Our target is a YchJ family protein from Thalassolituus.

Target sequence: MARLESSCDSGPCLCPCDSGVAYSECCERYHSGTPAPTPEALMRSRYSAFAMEKSDYLLATWHRDYRPQSLELAADTRWTALSILSTEQGDAVGRVHFVATFCEAGEWLQLEEKSRFEKDGQRWYYLAGEADFRPFSPGRNDPCPCGSDKKWKKCCGR

Starting nanobody, numbered sequentially like the target: QVQLVESGGGLVQAGGSLRLSCAASGFPFRLYDMHWYRQAPGKEREWVAAIESILGEIHYADSVKGRFTISRDNAKNTVYLQMNSLKPEDTAVYYCNVERPSLYGEPEEYWGQGTQVTVSA

Predicted starting complex, target first:
């Protein structure tokens, strides 16, 4: 039985985590069950899961003691960029500091988060993060945050 | 300035329901986590529920799981607490709360004035 897939017909489907690699070569294996080998790999896979609305993956990779009762992802939030500022990894604890760019309700914003991770058995889990949300106001001639190759004034800032 | 205004409290019989509202202003509501707390007479204030906007986490205290539902409406800058199967021990002043975290400074915390919920036997 053949299915029509609505996706990246004109090229490889890049991973939402902004690694520059196809999803099938990046976060797909983690979403399919392979343990992420590092806090950064887990964080990137969770960012991809947020962008793809994979709530079950997010809950499954949450440390049991920190896991929310439920997760309601906003359908109109569009995540467009991820920048890893630093990572730390010990034997059983890890930290990732990142900035993510997104659009919500027609407004561009950044999330800056210092996330904590813990290894339990052979798997890394997300605990919690200290987060800060701020408006993102590009200059007129800056690259548009939507990921086009256009200047802000010629794209989402028109 | 941050303002949080609760409403919807009142007197209800055990087993009944109420819906609380908290209207928010003075901050970018859709970006911040919102909480409900309650304080019964002679007791310390206790946390009840939390809802994140962007990241979407929803948490409940064990004493209210399955009975209370927190929700938000970003278009109205309002957070809600639907309280079902109410018990006399739910009698309290209910407070809306926001914490303004800062990666580079001290977090700030803001409270509403509260709304009274009284559950009769």

Everything said here about structures and binding comes from computed predictions, with nothing measured.

We begin with P101E, a variant predicted to bind the target about as tightly as the baseline, our best design so far. This proline in the binder's CDR3 only grazes the target's A131 and D132. Glutamate extends that light touch to E130 but forms no firm interaction, so we keep the starting design.

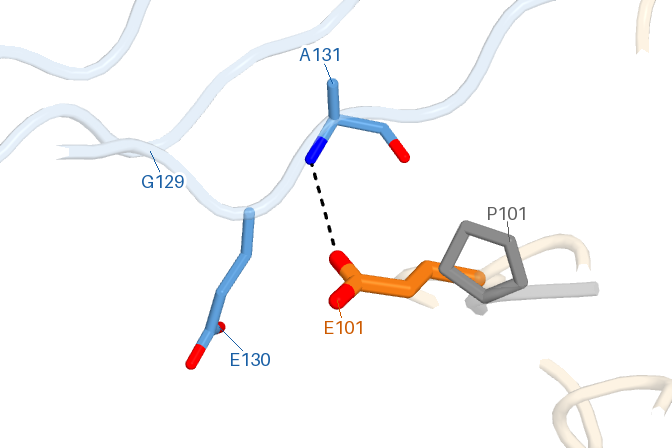
P101E beside target G129, E130 and A131, with the old side chain gray, the new one orange and target residues blue. Dashes in these pictures mark polar contacts in a single prediction; the description keeps to bonds found in a majority of the models.

Next the binder is modified through L55N, and its predicted affinity falls sharply. In CDR2, the leucine rests against the target's F50, W79, L111 and F133, a cluster of hydrophobic side chains. With asparagine, the complex cannot be modelled with confidence, so we cannot describe new contacts. A polar amide is probably a poor substitute in such oily surroundings.

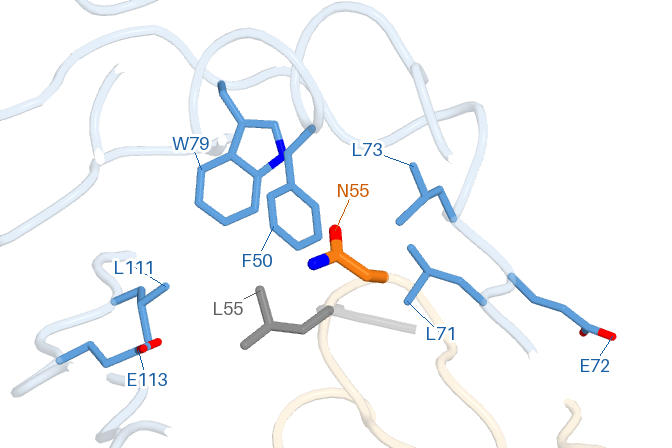
L55N laid onto the earlier design's pose, near target F50, L71, W79 and L111.

Computed binding strength for L55D is far lower than for the baseline, and again no reliable pose emerges. Aspartate would bring a charge into that same cluster, where shedding water is costly. Both replacements roughly share leucine's shape, which suggests that its hydrophobic character is what matters. Leucine stays.

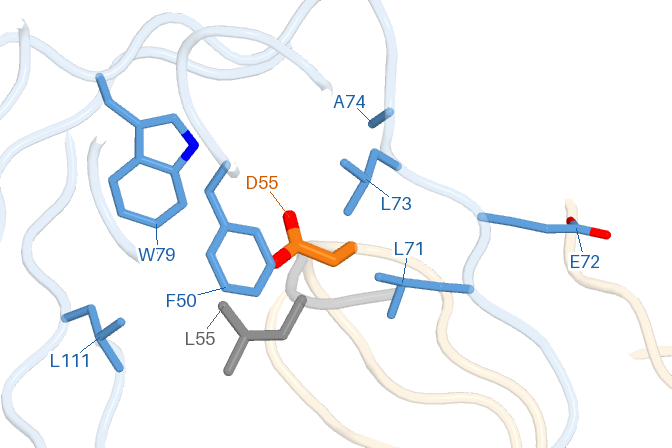
L55D laid onto the earlier design's pose, near target F50, L71, W79 and L111.

Here we examine S53T+R100K, and predicted binding is enhanced. Neither original residue has a consistent contact with the target. Now the threonine in CDR2, with its extra methyl group, leans on the target's F133. The lysine in CDR3 forms a salt bridge with the target's D132 and a hydrogen bond to the backbone of F133.

Meanwhile, binder L31 leaves target L109, and binder I54 leaves target W79. The gains appear to outweigh those losses, though we cannot divide the credit between the edits. This pair becomes the baseline.

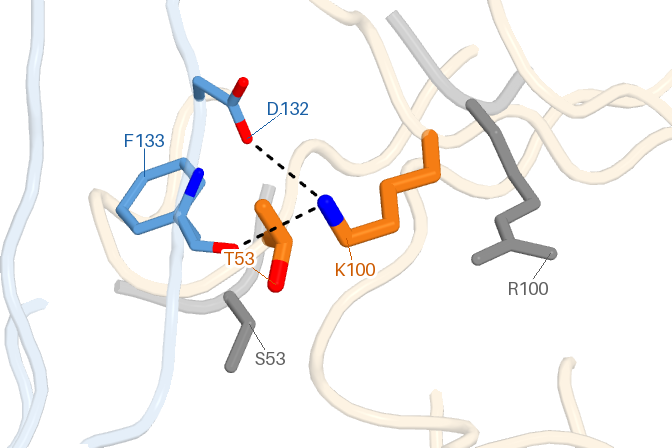
S53T+R100K with target D132 and F133.

With P101E on this new baseline, interaction with the target is predicted to be favored. Where proline skims the target's A131 and D132, glutamate now makes a hydrogen bond to the backbone of A131. Notice that the same edit made little difference earlier. Perhaps the neighboring K100, by holding the loop against this target strand, puts position 101 within reach. We carry P101E forward.

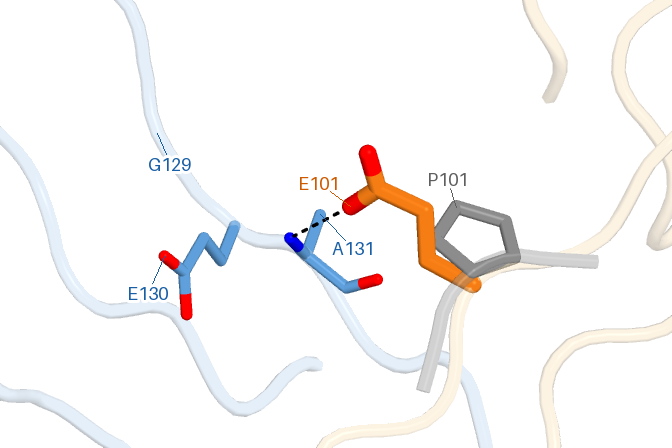
P101E with target G129, E130 and A131.

The S102R variant is expected to bind less tightly than the baseline. This CDR3 serine only brushes the target's D132. You might imagine arginine pairing with that acid, but it makes no more contact than serine does. Over in CDR1, binder R30 also loses its salt bridge to target E107. The bulky side chain may shift how the binder sits, and we keep serine.

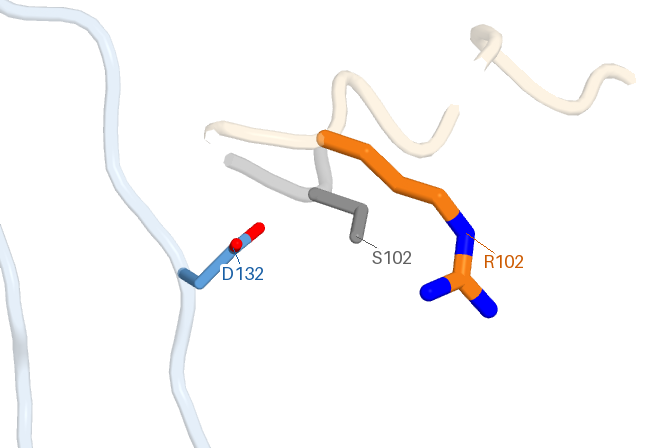
S102R beside target D132.

When the binder is modified through E52I+G105D, its predicted affinity holds steady. Position 52 in CDR2 and position 105 in CDR3 have no lasting contact with the target, before or after. Binder S102 does gain a hydrogen bond to target D132, but with no evident benefit overall. Neither edit is kept.

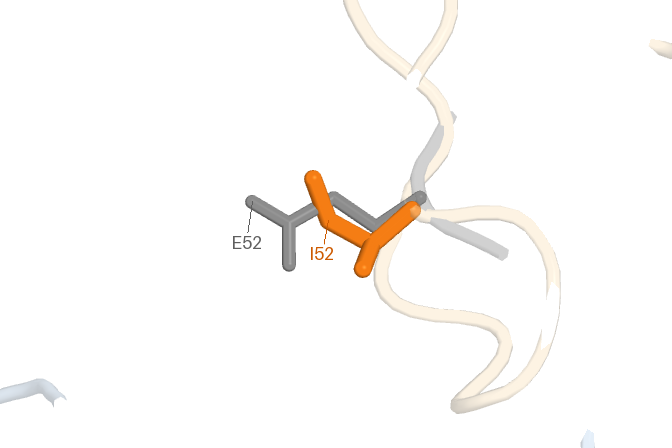
E52I, with no target residue close enough to be drawn.

Modelled binding strength for E109D is much lower than for the baseline. Neither glutamate nor aspartate at this CDR3 position holds on to the target. Yet binder K100 loses both its salt bridge to target D132 and its hydrogen bond to the F133 backbone, while binder L55 picks up contact with target L111. Shortening the side chain by one carbon may disturb the loop that presents K100. Glutamate stays.

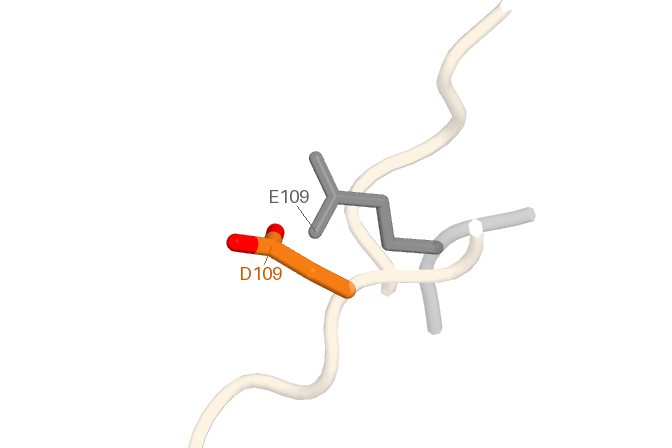
E109D, with no target residue near enough to be shown.

Now consider S102N, which greatly diminishes predicted binding. Asparagine gives up even serine's faint touch on the target's D132. Both K100 interactions disappear again, and binder E57 comes away from target L71. The cost seems to arise through other residues, perhaps because the loop accommodates a larger side chain poorly here. The baseline stands.

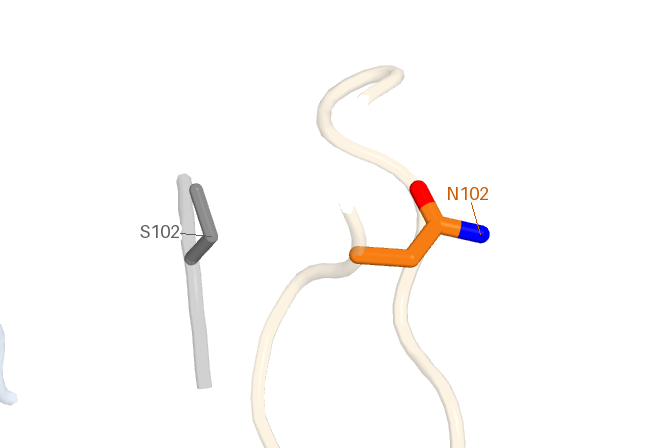
S102N with the old binder laid onto the new pose, and no target residue close enough to be drawn.

Under T53S+S102N, interaction with the target is predicted to be strongly disfavored. Without its methyl group, binder position 53 only grazes the target's F133, and N102 again has no stable contact. The K100 interactions and the contact of E57 with target L71 are lost as before, although binder L55 gains target L111. Since S102N alone is already so costly, we learn little about the worth of threonine. We keep neither edit.

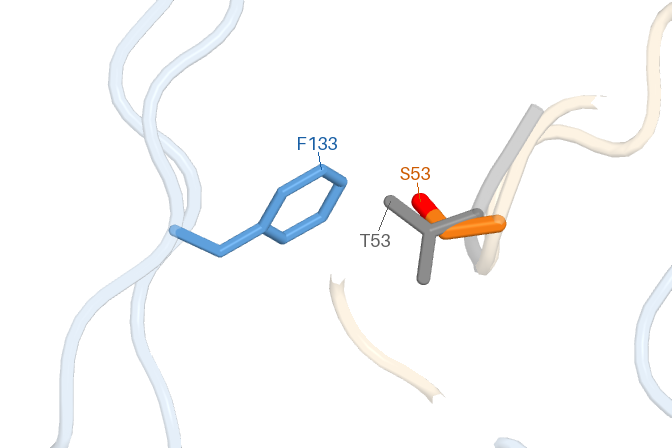
T53S beside target F133.

The E99Y variant is predicted to bind more tightly than the baseline. Neither residue at this CDR3 position makes a sustained contact with the target, and the changes appear further along the loop. Binder E101 trades its hydrogen bond to the A131 backbone for packing against target E130 and A131, while binder L103 lets go of E130.

Those contacts do not clearly explain the gain. Tyrosine might support the loop's shape, or removing a negative charge might help near an acidic stretch of the target. E99Y joins the baseline.

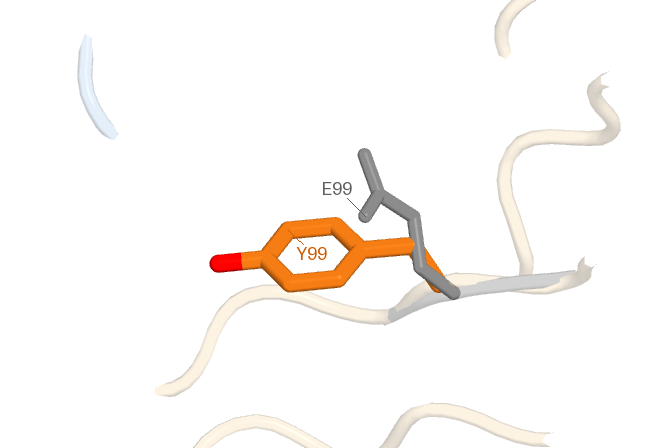
E99Y, with no target residue close enough to be drawn.

We modify this baseline through S102N, and predicted affinity drops steeply. The slight contact at position 102 moves from target D132 to A131. Binder K100 loses its hydrogen bond to the F133 backbone, E101 loses target E130, and R30 no longer packs against target E107. Binder L31 gains target F133, evidently too little to compensate. Both larger residues tried at 102 fare worse, so the loop probably needs something small there, and serine remains.

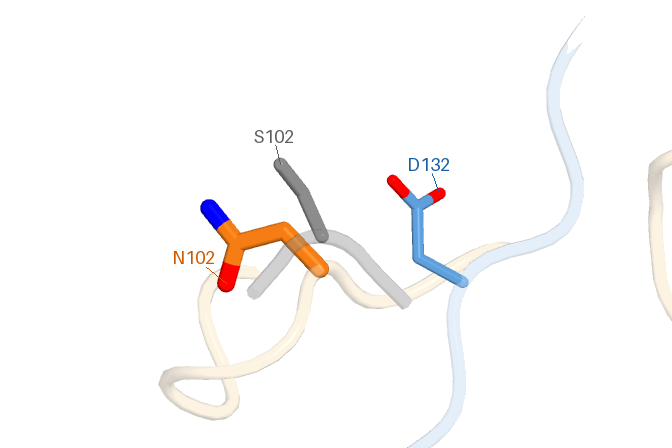
S102N beside target D132.

Computed binding strength for G56K is far below the baseline's. This CDR2 glycine forms a backbone-to-backbone hydrogen bond with the target's E72. Lysine keeps that bond and even adds packing against E72, so the contacts do not account for the loss. One possibility is that this turn needs backbone angles that glycine adopts easily and lysine does not. We retain glycine.

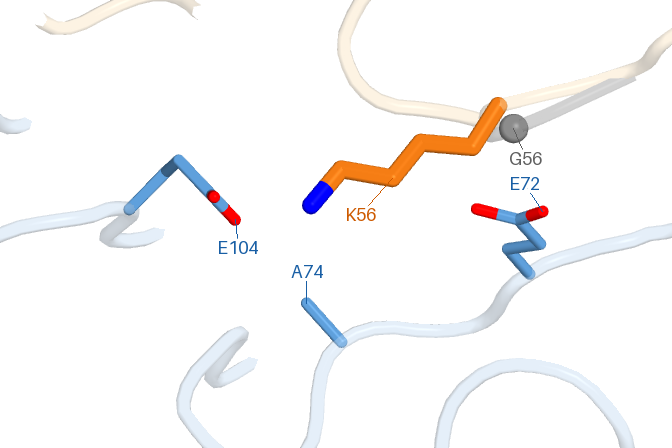
G56K with target E72, A74 and E104.

Here we take E52I on its own, and predicted binding is essentially unaffected. As before, neither side chain engages the target consistently. Swapping a charge for a hydrophobic group seems to matter little at this binder position, and we leave the glutamate in place.

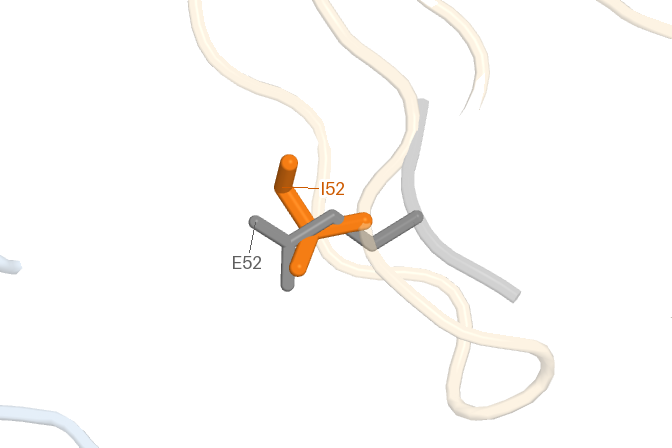
E52I, with no target residue near enough to be shown.

With E101Q, interaction with the target is expected to stay about the same. Glutamine lies against the target's E130 and A131 just as glutamate does. That suggests the side chain's size and shape matter more here than its charge. The baseline is unchanged.

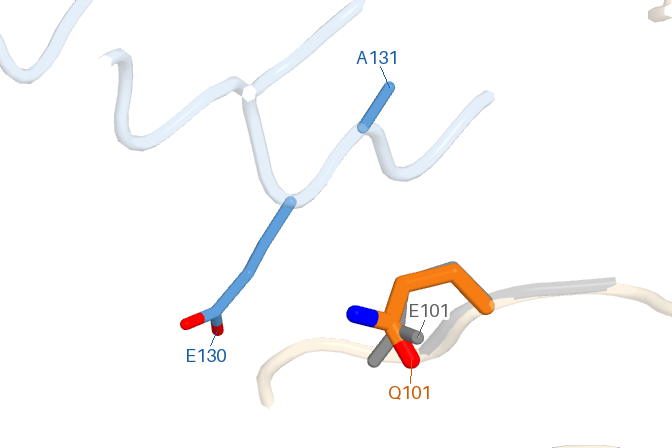
E101Q with target E130 and A131.

The best design overall therefore carries S53T+E99Y+R100K+P101E. It is predicted to bind far better than the starting nanobody, with a confidently modelled interface.

Final sequence: QVQLVESGGGLVQAGGSLRLSCAASGFPFRLYDMHWYRQAPGKEREWVAAIETILGEIHYADSVKGRFTISRDNAKNTVYLQMNSLKPEDTAVYYCNVYKESLYGEPEEYWGQGTQVTVSA

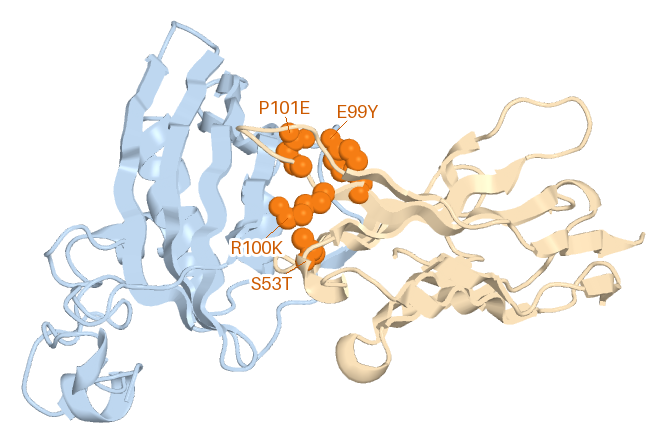
The whole final complex, with the target pale blue, the binder pale orange and the side chains that differ from the start as orange spheres.

So what does this target want from a binder? In CDR2, the predictions favor hydrophobic packing: L55 against the target's F50, W79 and F133, flanked by I54 on F102 and F133, and T53 on F133. They also favor glycine at 56. Its backbone bonds to target E72, while that of binder I58 pairs with Q69 and S70.

In CDR3, they favor lysine at 100, reaching the target's D132 and the F133 backbone, though it arrived together with T53. Around it, they prefer tyrosine at 99, glutamate or glutamine at 101, a small serine at 102 and the full length of glutamate at 109. Binder L103 packs against target E112, K114 and D132, binder Y104 hydrogen-bonds to E112, and binder R30 forms a salt bridge with E107, although none of those three positions was varied.

The predictions argue against asparagine or aspartate at binder position 55, lysine at 56, larger side chains at 102 and aspartate at 109. Several of the largest predicted losses coincide with K100 losing contacts, so they favor keeping the loop around that lysine intact, including residues that hardly meet the target themselves.